Biochemist: A lysine on one of the target's strands sits amid the binder's CDR3 loop, held by charge, packing and hydrogen bonds. The target is an AlpA family phage regulatory protein from Alphaproteobacteria, and the binder is a nanobody.

Target: MTQQTPITETAVLSDILNELRLQNSQRSDLWDSGDIAHFFKMSKSHVYGRILCKKDFPRPVVIPTTETGGAKRWYAKEVKDWVKKFRKVA

Starting nanobody: QVQLVESGGGLVQPGGSLRLSCAASGFTFSKLDMNWYRQVPGQGLEWVTSINIDGRTNYADSVKGRFTVSRDNPKSTVSLQMNSLKPEDTGVYYCMAEDIYYDDWVHWGQGTQVTVSS

Modelled complex:
């Protein structure tokens, strides 16, 4: 008798975990480029080519990952505050 | 092996000039954005300037008009010309390379000391 429960449960759990990660990413203090892309509803390629290159876009922090290497992250609040600049009020 | 080596630091009087250089090896230099950061005593690590793969530059407000960044892709170098130096510019200056499409690819040099003092 072959047990099929792990495969089915894995697929459902994977979907739930992915949704929780997306929700947690939207609430976290630090974002990666995927989180920014999700926030703007754009592809990562679009975000890199059109958003991150802007002179006034918030600069990332760099988290050390090795002695001389690192990973870029953005404070979510700074990205959200940058967007507020484009809101027009009559 | 990826390496970034800064040079050109030293002691200079206020109002003086220095030119820093960063030699890069172990990766395709023309595909990377290059940056200068500094560790200023009492202020932590501070971004100074960037030069992207297209040669576009950006500067922190505190250095605009005084500092000029440039890159030489055939020689795999980035340079920082620092004019009208102030005591506040004292610190360790680090070269940093980043890939604009991969968040997790950032590399630092070991730094060069700049001291601006009478």

How do they meet?

Structural biologist: The structures are models, so every effect on binding is computed rather than measured. Numbering runs sequentially along each chain, without an antibody scheme. Your lysine is target K72, which forms a salt bridge with binder E98. CDR3 also covers the neighboring strand residues and reaches the target's helical S33 and Y48, while CDR2 meets target K55.

Biochemist: With the starting nanobody as the reference, what does I100P in CDR3 do?

Structural biologist: It ranks higher and becomes the reference. Isoleucine only grazes target Y48, and proline grazes Y48 and K72. Those contacts explain little, though proline may stiffen the loop in a useful shape.

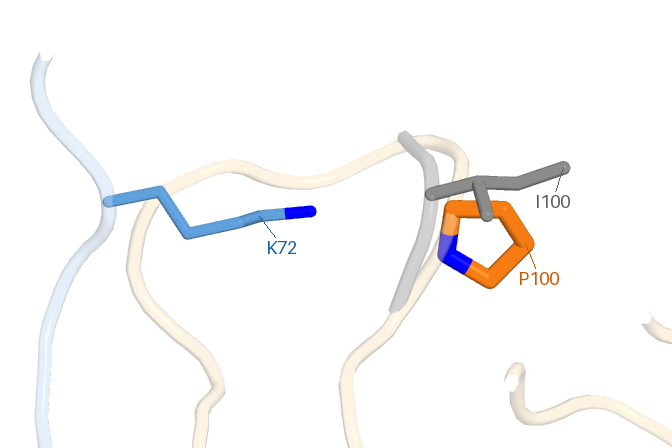
I100P near target K72, with the old side chain overlaid in gray, the new one in orange and the target in blue. In every panel, a dashed line is a polar contact in that particular model; the text counts only contacts that most of the models share.

Biochemist: What about Y101D, D103Y and V106L, all in CDR3?

Structural biologist: Predicted affinity decreases sharply. In the reference, binder Y101 rests against target Y48, D103 hydrogen-bonds to target S33 and Y48, and V106 nestles against target V62, G70 and K72. The variant has no reliable placement, and this design cannot separate the three effects.

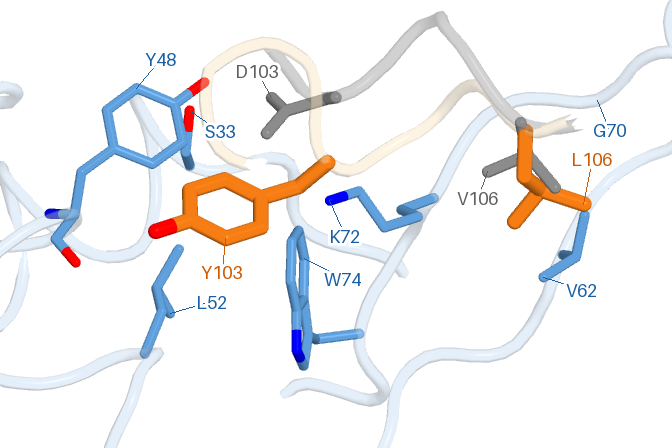
D103Y and V106L laid onto the reference pose, near target S33, Y48, V62 and K72.

Biochemist: And S50N in CDR2, with Y101F and D103L?

Structural biologist: That design ranks far lower, with no trustworthy pose. Binder S50 only brushes target R59, and phenylalanine retains the ring of Y101. Leucine cannot make the side-chain hydrogen bonds of D103, so I suspect that substitution, although it is not isolated.

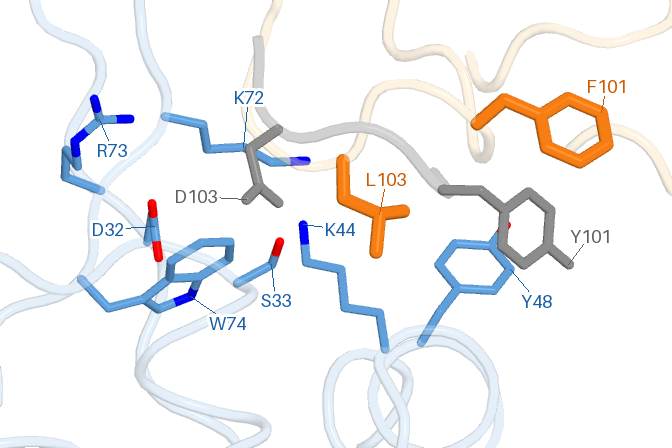
D103L and Y101F with target S33, Y48, K72 and W74.

Biochemist: How do N58D, Y101V and Y102K fare together?

Structural biologist: They are computed to be unfavorable. Binder position 58, in CDR2, still lies against target K55 but loses its hydrogen bond to that residue's backbone. Valine at 101 keeps contact with target Y48 without the backbone hydrogen bond, and position 102 remains peripheral. Any of the three could contribute.

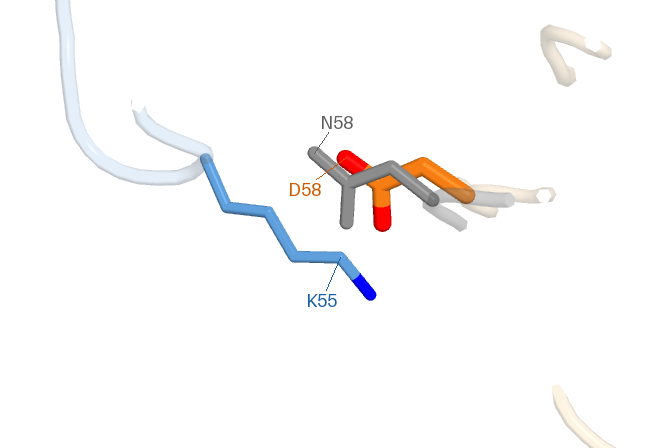
N58D beside target K55.

Biochemist: What happens with N58W alone?

Structural biologist: It is a poorer predicted binder. Tryptophan leans on target K55 without asparagine's hydrogen bond, and the pose shifts. Binder K64 comes close to the similarly charged K55, and binder Y101 loses its hydrogen bond to target Y48. The large ring may be hard to accommodate.

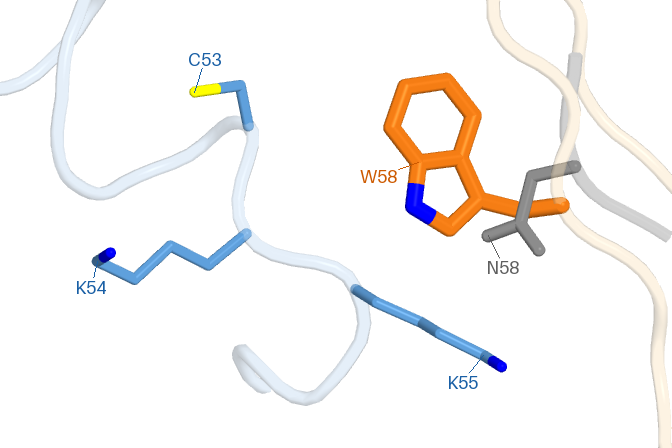
N58W with target C53, K54 and K55.

Biochemist: Suppose we combine N35K in CDR1, T57S in CDR2 and Y101T.

Structural biologist: The design ranks far lower. Binder N35's hydrogen bond to target R59 disappears, position 57 loses its faint contact with target K55, and threonine at 101 scarcely reaches target Y48. The nanobody shifts, drawing N58 off K55 and adding contacts with target P64, G69 and A71 that apparently do not compensate.

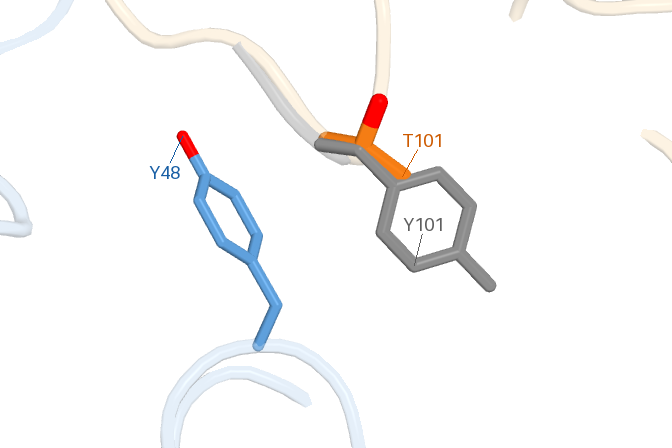
Y101T beside target Y48.

Biochemist: What does D103Y do by itself?

Structural biologist: It is computed to be strongly unfavorable, leaving no dependable pose. The aspartate hydrogen-bonds to target Y48 and to both the side chain and backbone of S33, and it sits against W74. I infer that this polar niche suits a small hydrogen-bond acceptor, despite the nearby negative charge of target D32.

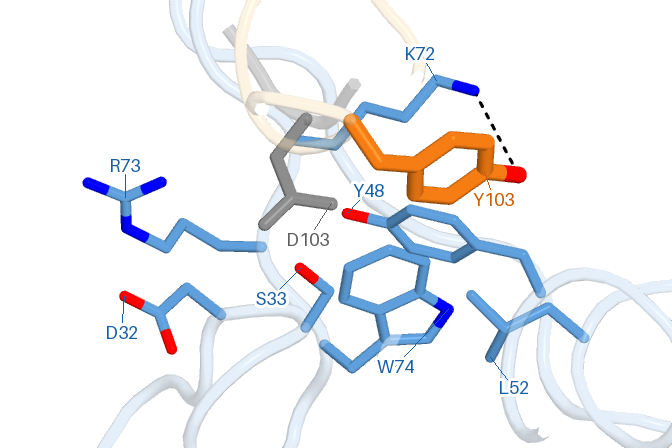
D103Y among target D32, S33, Y48 and W74.

Biochemist: And the CDR3 substitutions E98F, D99N and Y102W?

Structural biologist: They give a much poorer predicted binder whose placement is uncertain. In the reference, E98 pairs with target K72, D99 bonds to it through the backbone, and Y102 hardly touches it. Phenylalanine cannot form that salt bridge, which is one plausible cause, but the other substitutions may matter too.

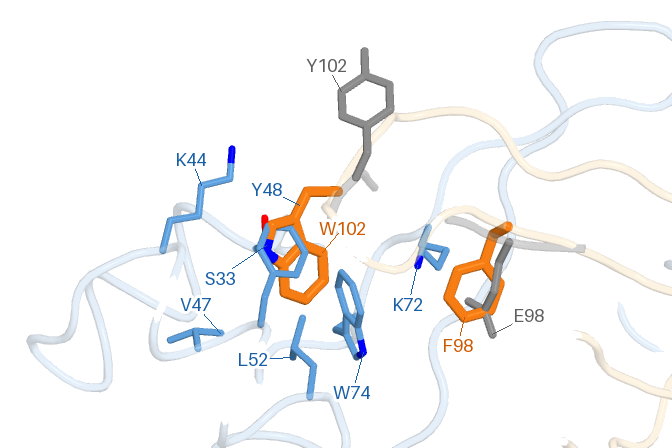
Y102W and E98F laid onto the reference pose, near target Y48, K72 and W74.

Biochemist: How does V106L do on its own?

Structural biologist: Predicted affinity decreases. Leucine keeps the backbone hydrogen bond with target G70 and the contact with V62, but trades K72 for A71 as the pose moves. The longer side chain probably fits this strand surface less well.

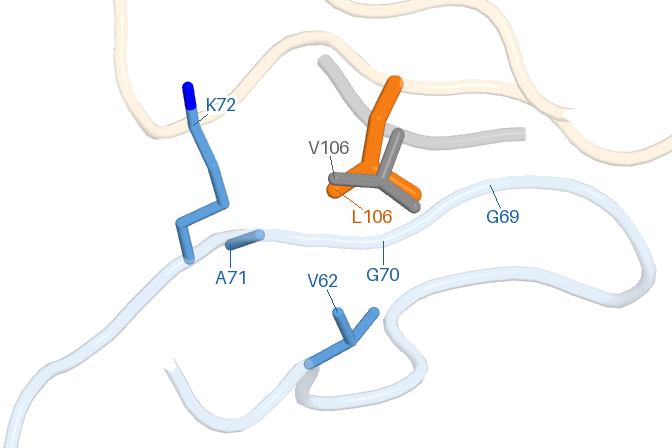
V106L against target V62, G70, A71 and K72.

Biochemist: What about Y102D?

Structural biologist: Predicted affinity increases, and this design is the new reference. Both side chains only skim target Y48 and K72, so direct contacts do not explain the gain. A negative charge near the lysine may help.

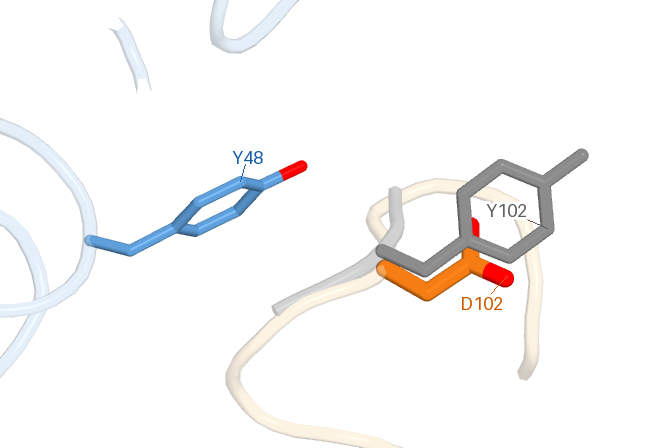
Y102D near target Y48.

Biochemist: Then L32V in CDR1, D54N in CDR2 and E98D?

Structural biologist: The design ranks higher, and all three substitutions pass into the reference. Binder positions 32 and 54 make no persistent target contact before or after, while the shorter D98 keeps the salt bridge to target K72. Binder V106 gains contact with target A71, and N58 loses its hydrogen bond to target K55. No single substitution can take the credit.

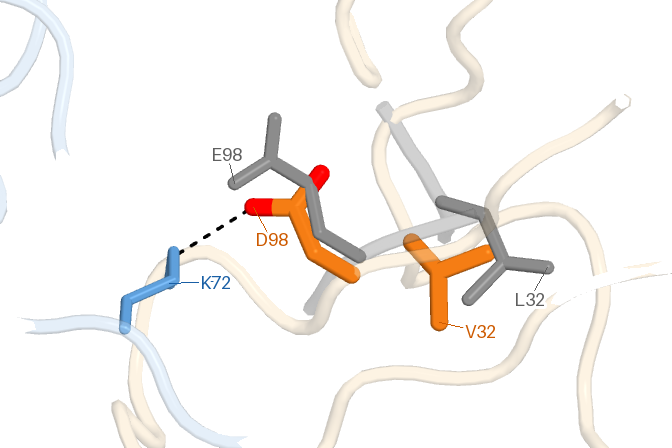
E98D and L32V, shown with target K72.

Biochemist: What follows from D102I?

Structural biologist: It is computed to be unfavorable. Isoleucine stays as marginal to target Y48 and K72 as aspartate, but binder D103 loses contact with target W74, and V106 with target A71. Aspartate may therefore help indirectly, through charge or loop shape.

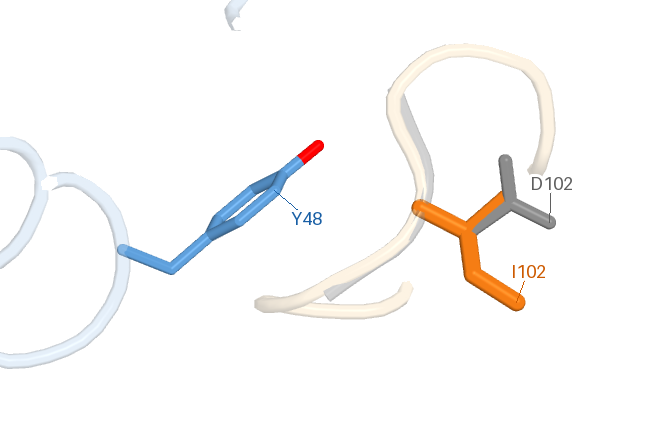
D102I near target Y48.

Biochemist: How about T57I, D103R and D104I?

Structural biologist: That combination ranks far lower and yields no credible pose. Binder T57 barely reaches target K55, whereas D103 bonds to target S33 and Y48, and D104 forms a salt bridge with target R73. Replacing both acids and adding a positive charge probably suits this basic strand poorly.

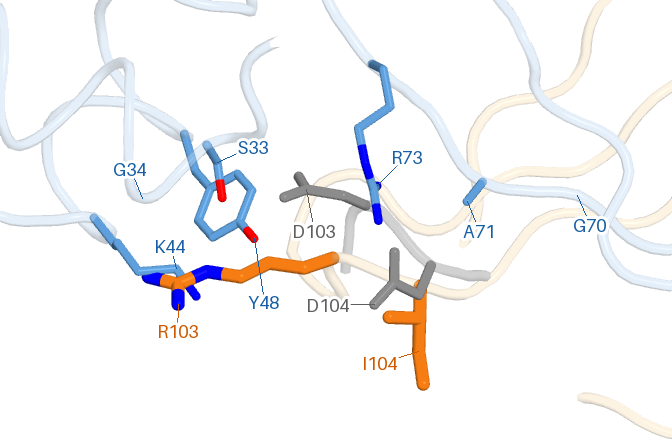
D103R and D104I laid onto the reference pose, near target S33, Y48 and R73.

Biochemist: And D104G alone?

Structural biologist: It is a poorer predicted binder. Glycine gives up the salt bridge to target R73 and only brushes G70 and A71. Elsewhere, binder W108 gains contacts and N58 leaves target K55. The missing charge pair is a likely cause, perhaps along with a looser loop.

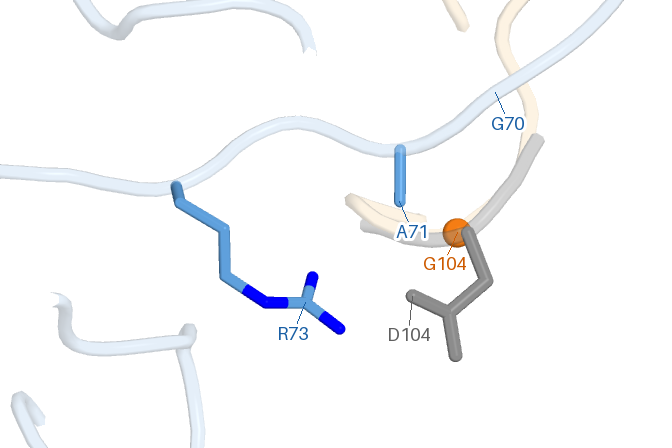
D104G with target G70, A71 and R73.

Biochemist: What does V106A do?

Structural biologist: It ranks lower. Alanine retains the backbone bond with target G70 but loses valine's packing against V62, G70, A71 and K72. New hydrogen bonds from binder S50, N58 and D103 do not appear to make up for it.

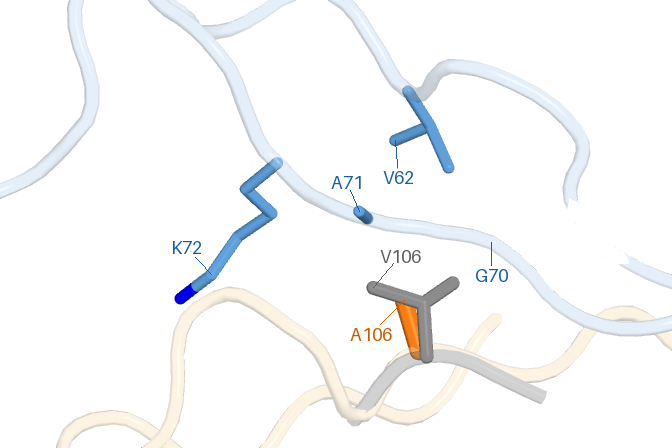
V106A facing target V62, G70, A71 and K72.

Biochemist: And V106D?

Structural biologist: Predicted affinity decreases steeply, and the complex cannot be modeled with confidence. Pressing a carboxylate against target V62 and A71, where valine offers a nonpolar surface, would probably cost it too much of its hydration.

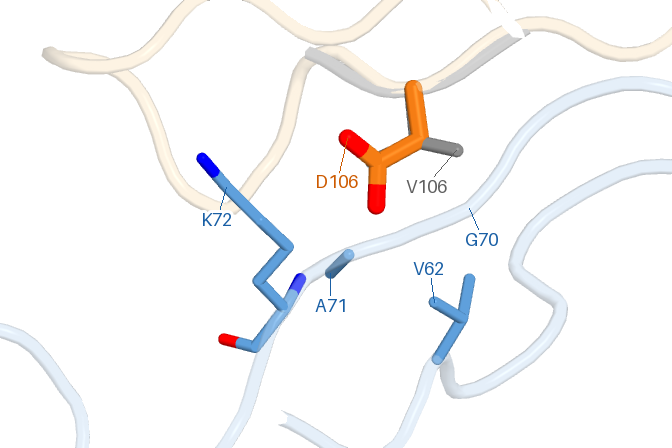
V106D laid onto the reference pose, by target V62, G70, A71 and K72.

Biochemist: What about V106P?

Structural biologist: It is a far poorer predicted binder, with no reliable pose. Valine pairs its backbone with target G70. Proline lacks an amide hydrogen and constrains the backbone, so it likely disrupts that pairing.

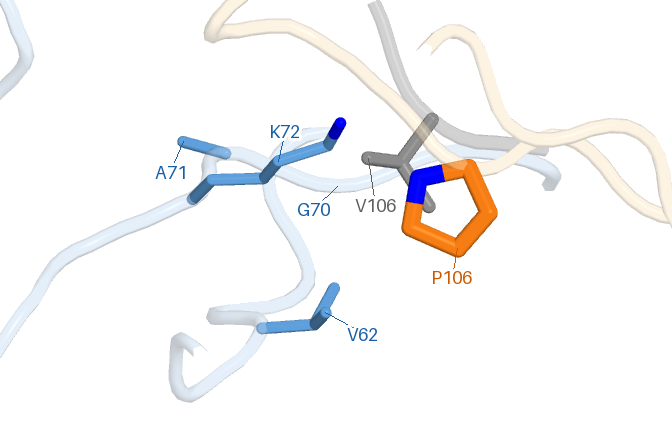
V106P laid onto the reference pose, by target V62, G70, A71 and K72.

Biochemist: How does D103Y fare in the present reference?

Structural biologist: It again ranks far lower, without a convincing placement. The substitutions adopted since the earlier comparison do not seem to relieve the need for aspartate's hydrogen bonds to target S33 and Y48.

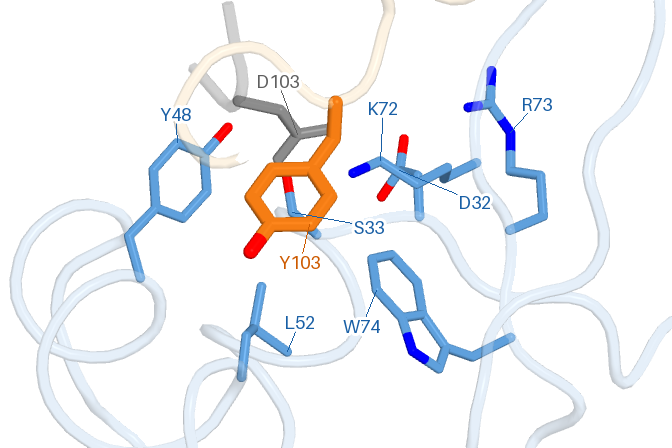
D103Y with target D32, S33, Y48 and W74.

Biochemist: Which design is best overall?

Structural biologist: The one carrying L32V, D54N, E98D, I100P and Y102D. It ranks far higher than the start, and its interface is predicted with moderate confidence.

Its sequence is: QVQLVESGGGLVQPGGSLRLSCAASGFTFSKVDMNWYRQVPGQGLEWVTSININGRTNYADSVKGRFTVSRDNPKSTVSLQMNSLKPEDTGVYYCMADDPYDDDWVHWGQGTQVTVSS

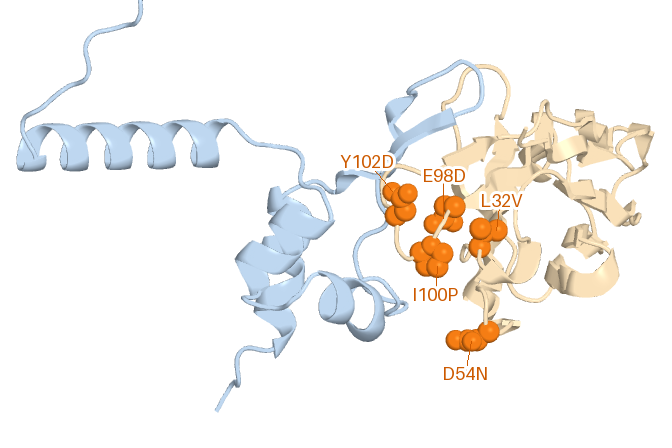
The whole final complex, with the target in pale blue, the binder in pale orange and the substituted side chains as orange spheres.

Biochemist: So what does this target want from a binder?

Structural biologist: The predictions favor an acidic CDR3, with aspartate at 103 for target S33 and Y48, an acid at 98 for target K72, and aspartate at 104 for target R73. At 106 they prefer valine, compact and nonpolar, with its backbone paired to target G70. Proline at 100 and aspartate at 102 help despite little direct contact.

The best model also keeps binder Y101 on target Y48 and N58 on target K55. In the framework, W47 rests on target R59, and W108 on target V62 and T68, though neither tryptophan is varied here.

The predictions argue against tyrosine at 103, and every design replacing that aspartate ranks far lower. They also disfavor tryptophan at 58, isoleucine in place of aspartate at 102, glycine at 104, and leucine or alanine at 106, where aspartate and proline fare worse still.